# Shaping a nanobody against a DUF2794 protein

The target is a DUF2794 domain-containing protein from Alphaproteobacteria. The site considered here combines a helical surface with neighboring strands.

Target sequence: MVNLITLKGSRHTSHKLLFSKTELTKILNAYSNGVIKDHWRDYAIDQTGKISIFSIFKNSREKATFCITKRRESNKKLERFSLEYRLRTVEVSSNLDKILKRLENMPKLLKN

The binder is a nanobody of 112 residues, with three binding loops (CDR1, CDR2 and CDR3) on a supporting framework.

Starting sequence: EVQLVESGGGLVQAGGSLRLSCVASGIFPFKSMLAWYRQPPGNERDWVATIFGDDTYYADSVKGRFTVSRDNAKNTLYLQMNSLEPEDTATYYCWDGKGRIWGQGTLVTVSS

A model of the two together, with the target as the first chain:
């Protein structure tokens, strides 16, 4: 009796993988700094599936320039973040701070 | 195109409070990122606070003193500023997370 209730509740509600409030605070700070410096102008966020994605756009009518993705490793309960530049992965880490430092240090090729 | 108009700035003594308003000409989309920025005299613009959905995020320098909120019925974003310090002197701007369209802002001057 106990195992069915616990399993259903845990599986159904915990299948989504969300950015935590602390993680979003850090991501939004980095995003806002880029807005101030005119590096990018728009965003999108998708937290409805097993992966959470914060997408950053230099122009809203183009594909995302950067994506910050949170995912759970397939054979472990470990969570990892990745930074993609134009759909190519440029950094992977369990430490979001490392991802955000990489984003800040990317070349200023997208200044305009 | 959404236009944003800030108001509520003025001269206030240190330790005082002010509430800023930002009225939009259009309806804020649900789950939109709405933010306050400020530009101290002679300095660059800094991020102050963001509201995204029901969650709020703050720069460390204002955390615990400032509160961002919104009233969707009035298409208005608010910034409640308490325990004001001279370092809070700046022109305050709101932004809807899209493109870089800054209004004239509203000046807050905090005197010693």
């Amino acid at each position: 009796m106990v195992n069915l209730i616990t399993l259903k509740g845990s599986r159904h509600t915990s299948h989504k993988l969300l950015f935590s409030k602390t993680e979003l605070t850090k991501i939004l700070n980095a995003y806002s700094n880029g807005v101030i410096k005119d590096h990018w102008r728009d965003y999108a966020i998708d937290q409805t599936g097993k992966i959470s994605i914060f997408s950053i756009f230099k122009n809203s009518r183009e594909k995302a320039t950067f994506c910050i993705t949170k995912r759970r490793e397939s054979n472990k309960k470990l969570e990892r973040f990745s930074l993609e530049y134009r759909l190519r992965t440029v950094e992977v880490s369990s430490n979001l701070d490392k991802i955000l430092k990489r984003l800040e240090n990317m070349p200023k090729l997208l200044k305009n | 195109e959404v236009q944003l108009v800030e108001s509520g700035g003025g001269l206030v003594q240190a330790g005082g409070s002010l509430r800023l308003s930002c009225v939009a000409s259009g309806i804020f989309p649900f789950k939109s990122m709405l933010a306050w920025y400020r530009q101290p005299p002679g300095n660059e613009r800094d991020w102050v606070a963001t509201i995204f959905g029901d969650d709020t995020y703050y720069a460390d320098s204002v955390k615990g003193r400032f509160t961002v909120s919104r009233d969707n019925a009035k298409n208005t974003l608010y910034l409640q500023m308490n325990s004001l310090e001279p370092e809070d002197t700046a022109t305050y701007y709101c932004w809807d997370g899209k493109g870089r369209i800054w209004g004239q802002g509203t000046l807050v001057t905090v005197s010693s």

Residues are numbered sequentially along each chain, without an antibody numbering scheme. The helical part of the target's site comprises Lys21, Leu24, Thr25, Leu28, Asn29, Tyr31, Ser32, Val35 and Ile36, while the strands supply Arg41, Asp42, Tyr43, Ile45 and Phe54.

All structures and binding effects here are computed rather than measured, so read them as predictions. Every mutation is in the binder, and each variant is compared with the reference, the best design so far.

## The three binding loops

Would the Met33Val and Arg100Lys variant outcompete the starting design for the target? Plausibly not; they are predicted to be evenly matched. Position 33 in CDR1 trades a flexible side chain for a short, branched one, while position 100 in CDR3 stays positive. Neither design has a reliable placement on the target, so contacts cannot explain the tie. The starting design remains the reference.

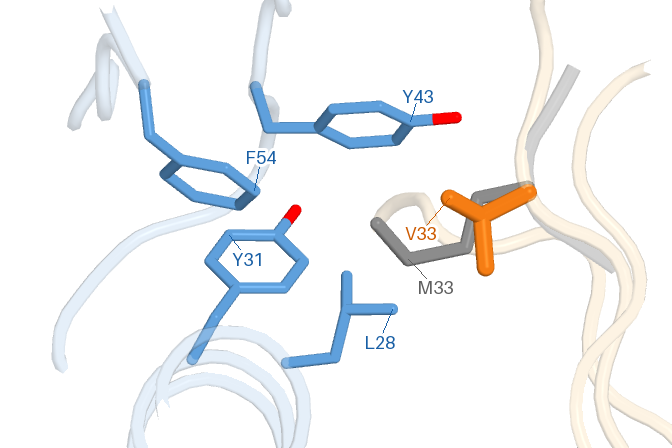
Met33Val is shown with target Leu28, Tyr31, Tyr43 and Phe54, with the old side chain gray, the new one orange and the target's residues blue. Throughout, dashed lines are the polar contacts of just the one model drawn; the description keeps to bonds found in a majority of the models.

Would swapping the reference for the Tyr57Gln and Gly97Tyr variant improve binding? No, the prediction is a setback. CDR2 loses an aromatic ring, and CDR3 gains one in place of a flexible glycine. The docking is uncertain and the mutations come together, so neither can be singled out. Both are dropped.

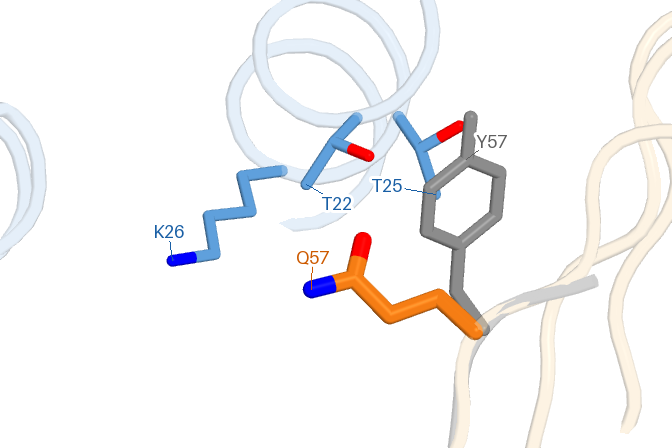
Tyr57Gln is shown with target Thr22, Thr25 and Lys26, with the old binder laid onto the new pose.

Does combining Met33Tyr with Trp95Ser weaken binding? No, predicted binding looks unaffected. CDR1 gains a ring while CDR3 loses a large one. A tie between two designs without a settled pose says little about what either position needs, and the reference stays.

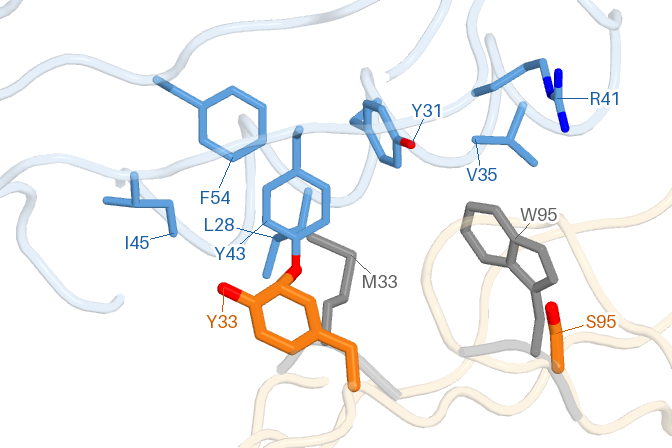
Met33Tyr and Trp95Ser are shown with target residues including Leu28, Tyr31, Val35 and Tyr43.

If Gly97Arg were made, would binding suffer? Yes, in this background it is predicted to. Arginine adds bulk and positive charge to CDR3 and restricts its backbone, but no trustworthy contacts reveal which change matters. The variant is set aside.

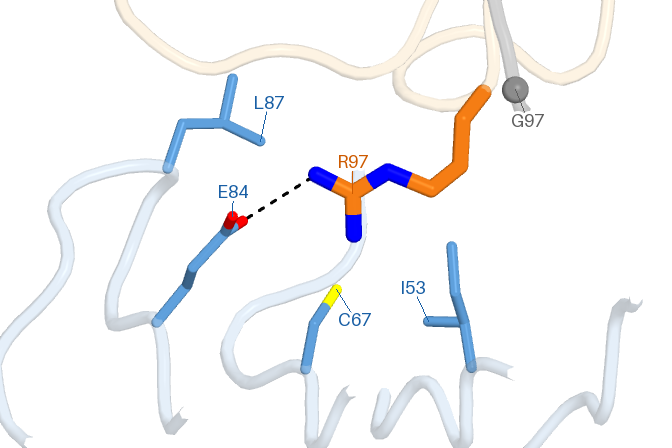
Gly97Arg is shown with target Ile53, Cys67, Glu84 and Leu87, with the old binder laid onto the new pose.

Can you tell whether Lys31Arg affects binding? It seems to: modeled binding weakens. This CDR1 mutation keeps the positive charge but spreads it over a broader, flatter group. With neither design placed reliably, the loss is unexplained, and lysine stays.

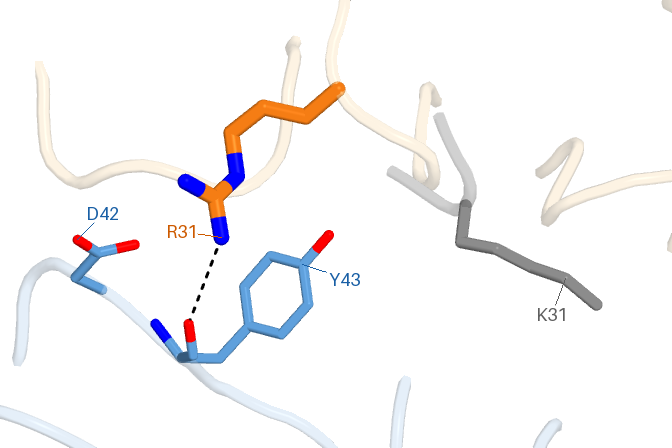
Lys31Arg is shown with target Asp42 and Tyr43, with the old binder laid onto the new pose.

Would the Tyr57Glu variant outcompete the reference? No, it is expected to lose. A negative side chain replaces the CDR2 ring, again without a dependable pose. Both variants that remove this tyrosine fare worse, which suggests that its ring is useful. The reference keeps it.

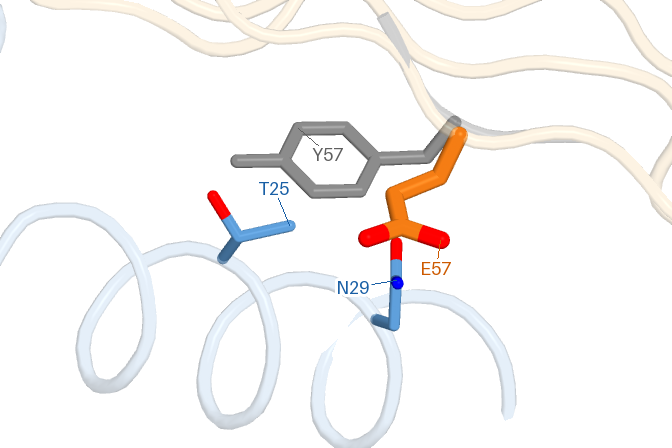
Tyr57Glu is shown with target Thr25 and Asn29, with the old binder laid onto the new pose.

Would switching to the Arg100Met variant improve binding? No, it is predicted to be a lateral change. Methionine removes the charge but keeps a long side chain in CDR3. Charge here therefore seems to matter little in the starting design, though the docking remains unresolved. The mutation is not kept.

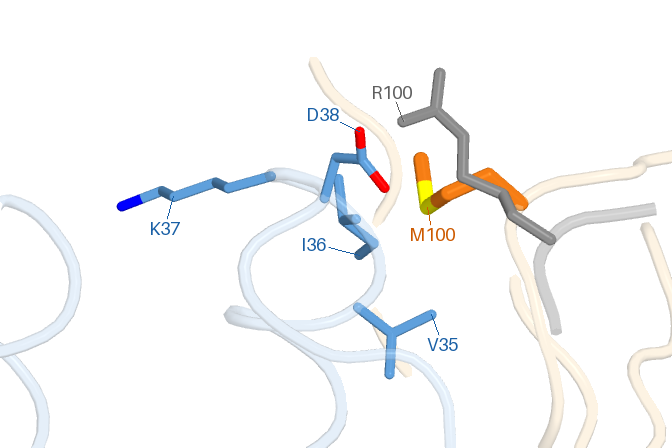
Arg100Met is shown with target Val35, Ile36, Lys37 and Asp38.

## Along CDR2 and CDR3

Does Phe52Leu weaken binding? No, it greatly strengthens predicted binding, and the variant becomes the reference. The nanobody now takes a well-defined position, with Leu52 of CDR2 just grazing target Leu24 and Ile45.

Such light contact hardly accounts for so large a gain. One possibility is that the rigid phenylalanine ring obstructs docking, whereas leucine suits the nonpolar surroundings and lets the rest of the binder settle.

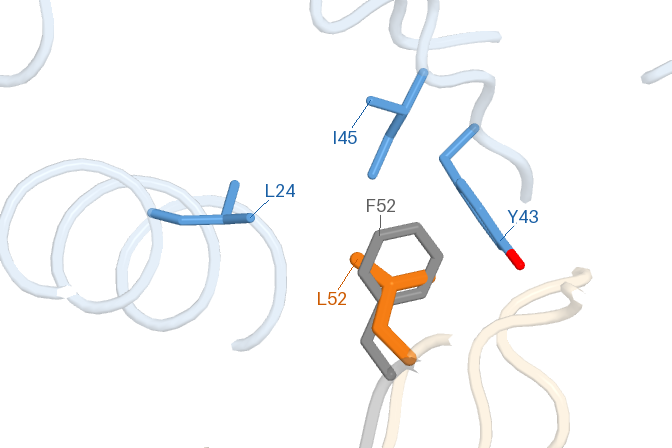
Phe52Leu is shown with target Leu24, Tyr43 and Ile45.

If Thr50Lys were made, would binding suffer? Yes, predicted binding suffers badly. In the reference, Thr50 of CDR2 rests against target Leu28; with lysine, the binder has no reliable placement. A long, charged side chain is probably hard to accommodate against this hydrophobic part of the helix, where it would have to shed water. Threonine stays.

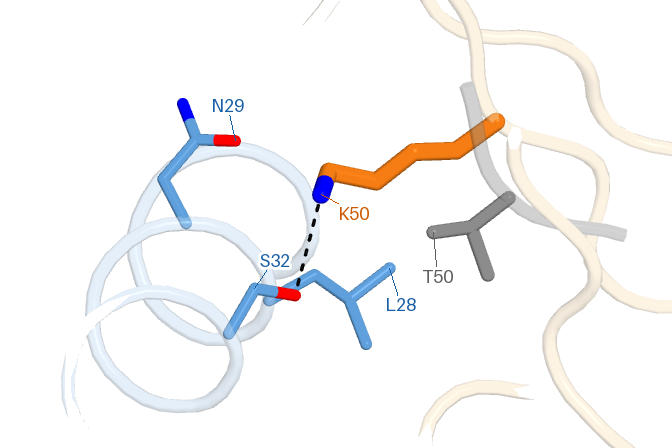
Thr50Lys is shown with target Leu28, Asn29 and Ser32.

Can you tell whether Gly97Arg affects binding now that the binder carries Leu52? It seems to: predicted binding improves, and this variant becomes the reference. The glycine makes a backbone hydrogen bond to target Tyr31. Arginine instead forms a salt bridge with target Asp42 and lies against target Tyr43, using both its charge and its length.

The interface also shifts elsewhere. Framework Trp47 gains contact with target Leu28, while binder Tyr57 leaves target Thr25, binder Lys98 leaves target Asp42, and binder Gly99 loses a hydrogen bond between its backbone and that of target Arg41. The same mutation is unfavorable in the starting design, so arginine probably pays off only when the binder is positioned to deliver it to its acidic partner.

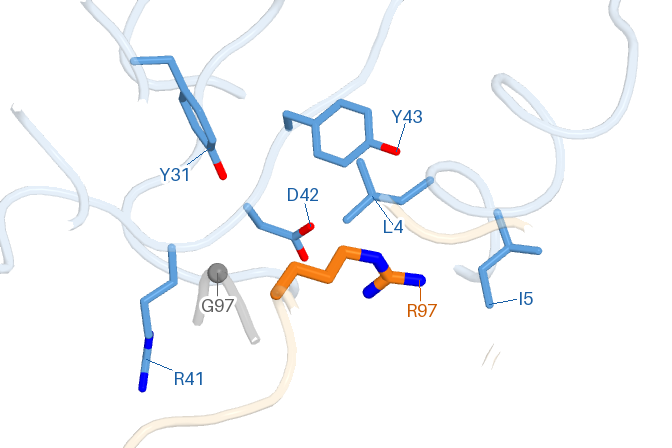
Gly97Arg is shown with target residues including Tyr31, Arg41, Asp42 and Tyr43.

Would the Leu52Val variant outcompete the reference? No, it is predicted to lose by a wide margin. In this reference, binder Leu52 sits against target Tyr43, which the shorter valine only brushes. Binder Trp95 also loses contact with target Tyr31. With phenylalanine and valine both inferior, the position appears to need a particular reach and shape as well as hydrophobicity. Leucine is retained.

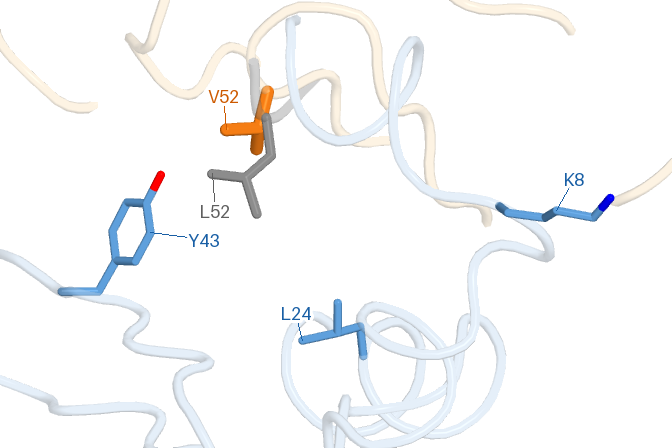
Leu52Val is shown with target Lys8, Leu24 and Tyr43.

Would trading the reference for the Arg100Asn variant improve binding? No, it is a predicted setback. Binder Arg100 lies against target Arg41, bringing like charges together, and asparagine keeps the contact without that repulsion. However, binder Thr50 parts from target Leu28, and binder Trp95 from target Tyr31. Those losses may outweigh the local relief. Given the earlier ties involving lysine and methionine, length could matter more than charge here. Arginine stays.

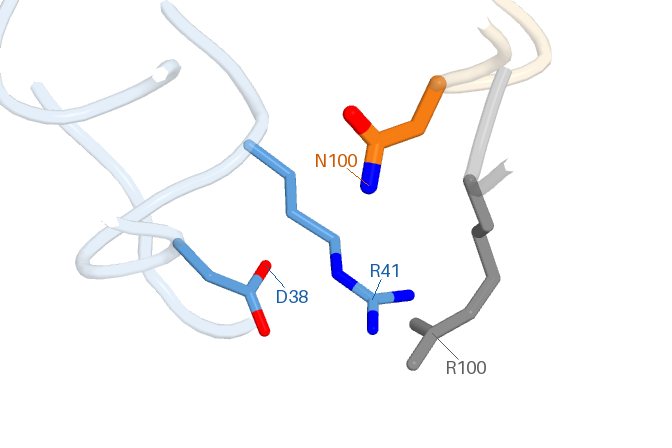
Arg100Asn is shown with target Asp38 and Arg41.

## Aromatic residues facing the helix

Does Trp95Phe weaken binding? Yes, the predicted loss is large. Trp95 of CDR3 spans target Tyr31 and Val35, whereas the smaller phenylalanine retains only Val35. Binder Thr50 also loses target Leu28, and added packing of binder Arg97 against target Asp42 does not appear to compensate. In the docked binder, tryptophan's broad double ring seems necessary to cover this patch, and it is kept.

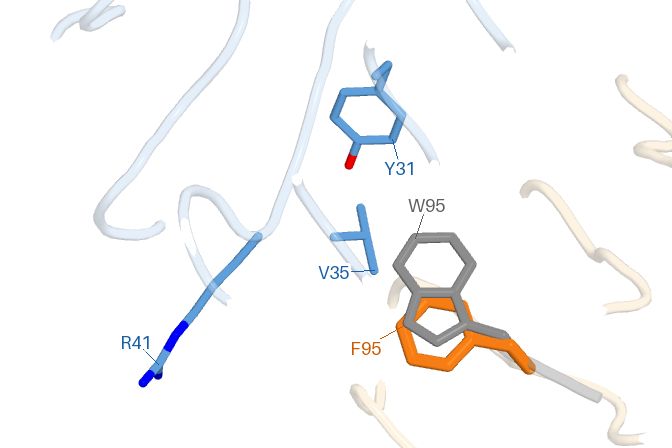
Trp95Phe is shown with target Tyr31, Val35 and Arg41.

If Tyr57Gly were made, would binding suffer? Yes, it is predicted to suffer severely. Binder Tyr57 lies across target Lys21, Leu24 and Leu28, and the glycine variant cannot be placed with confidence. Glycine removes that packing surface and may loosen CDR2 as well. This agrees with the glutamine and glutamate variants in suggesting a need for the ring. The reference is unchanged.

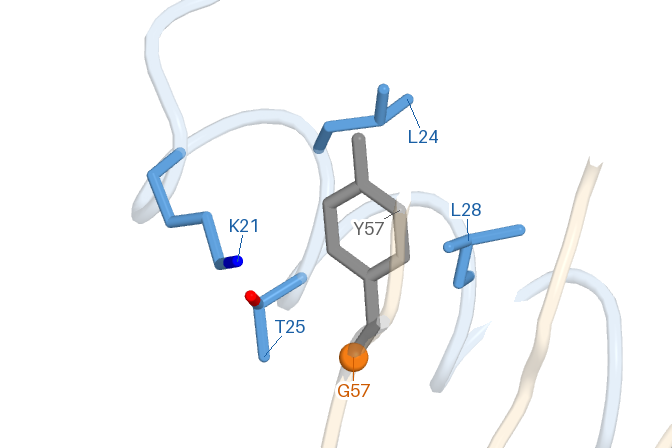
Tyr57Gly is shown with target Lys21, Leu24, Thr25 and Leu28, with the variant laid onto the earlier design's pose.

## Loop positions in and around the interface

Can you tell whether Phe30Leu and Lys98Arg together affect binding? They seem to: computed binding improves, and both enter the reference. Neither position 30 in CDR1 nor position 98 in CDR3 touches the target consistently, before or after. Elsewhere, framework Tyr37 gains contact with target Val35, and binder Tyr57 regains target Thr25. The benefit may come indirectly from altered loop shapes, and it cannot be assigned to either mutation alone.

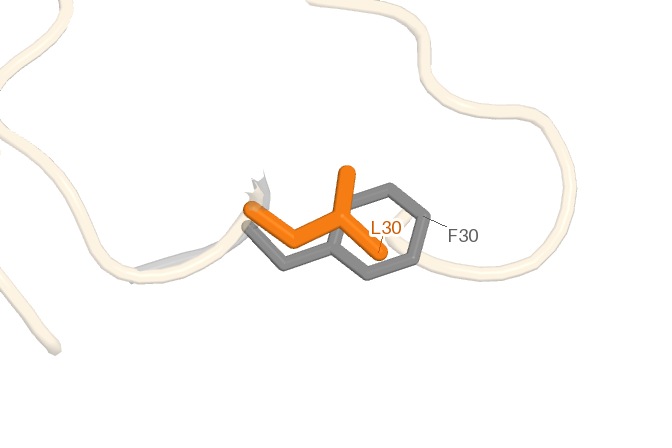
Phe30Leu is shown, with no target residue close enough to be drawn.

Would the Leu52Val and Arg100Asn variant outcompete this reference? No, it is expected to fall far behind. In the reference, binder Leu52 nestles against target Tyr43 and Ile45, while binder Arg100 only skims target Arg41. The variant has no dependable pose. Each mutation is unfavorable alone in the previous reference, valine more so, and the changes at binder positions 30 and 98 do not rescue the pair. Neither is kept.

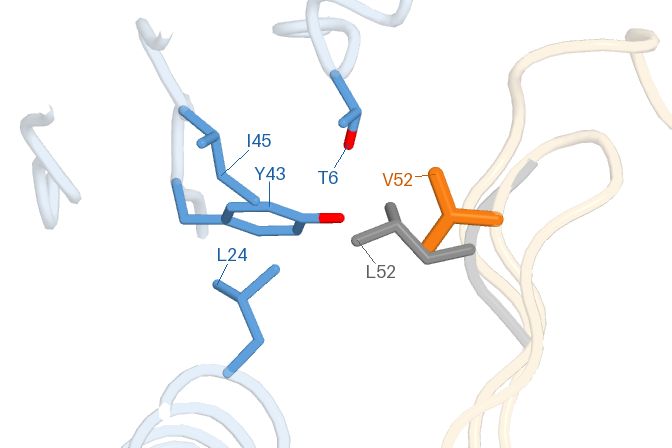
Leu52Val is shown with target Thr6, Leu24, Tyr43 and Ile45.

Would replacing the reference with the Trp95Phe and Arg100Asn variant improve binding? No, the prediction is a major setback. The reference holds Trp95 against target Tyr31 and Val35, with Arg100 grazing target Arg41, while the variant's placement is uncertain. The smaller ring plausibly contributes, as it does alone, but this pairing does not separate the two effects. The reference stands.

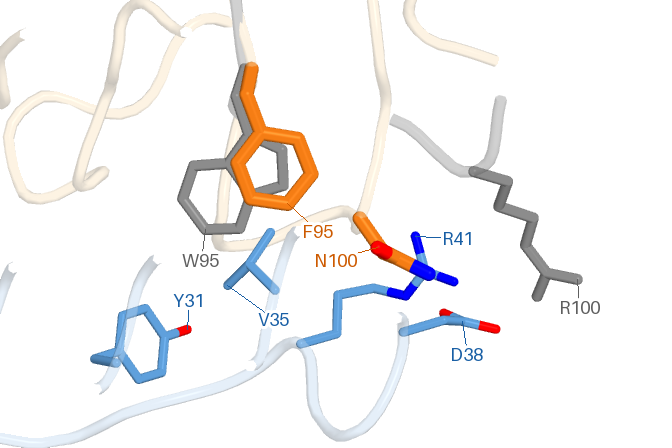
Trp95Phe and Arg100Asn are shown with target Tyr31, Val35, Asp38 and Arg41, with the variant laid onto the earlier design's pose.

## The whole interface

The best design overall carries Phe30Leu, Phe52Leu, Gly97Arg and Lys98Arg. It is predicted to bind far better than the start, and its interface is modeled with confidence.

Final sequence: EVQLVESGGGLVQAGGSLRLSCVASGIFPLKSMLAWYRQPPGNERDWVATILGDDTYYADSVKGRFTVSRDNAKNTLYLQMNSLEPEDTATYYCWDRRGRIWGQGTLVTVSS

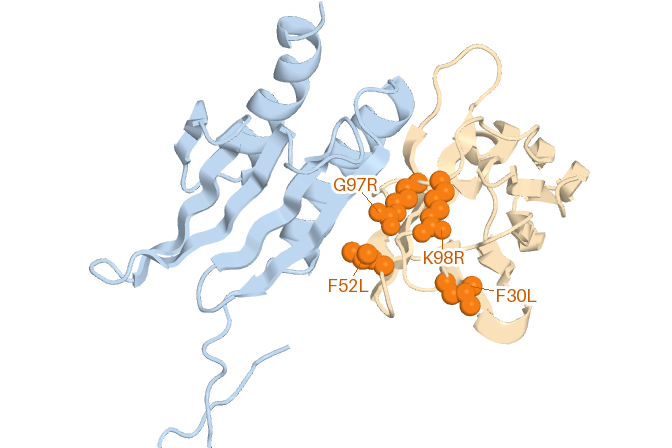
The whole final complex is shown with the target pale blue, the binder pale orange and the side chains that differ from the start as orange spheres.

Along the target's helix, the predictions favor broad aromatic surfaces: binder Tyr57 over target Lys21, Leu24, Thr25 and Leu28, and binder Trp95 over target Tyr31 and Val35. The binder's small, uncharged Thr50 suits target Leu28. The framework also takes part, although no variant tests it. Its Tyr37 hydrogen-bonds to target Ser32 and touches Val35 and Ile36, its Trp47 covers target Leu28, Asn29 and Ser32, and its Arg45 and Trp102 meet target Ile36 and Val35, respectively.

At the strands, the predictions favor leucine at binder position 52, against target Tyr43 and Ile45, and with it arginine at position 97 to pair with target Asp42. Binder Met33 bridges helix and strand at target Leu28, Tyr31 and Tyr43. Backbone hydrogen bonds link it to target Tyr43, and binder Gly99 to target Arg41. Binder Leu30 and Arg98 are favored as a pair, despite making no steady contact.

The predictions argue against lysine at binder position 50, a bulky ring or short valine at 52, removing the ring at 57, shrinking the ring at 95, and asparagine at 100. Overall, they favor closely fitted hydrophobic packing across helix and strand, supported by a salt bridge to target Asp42.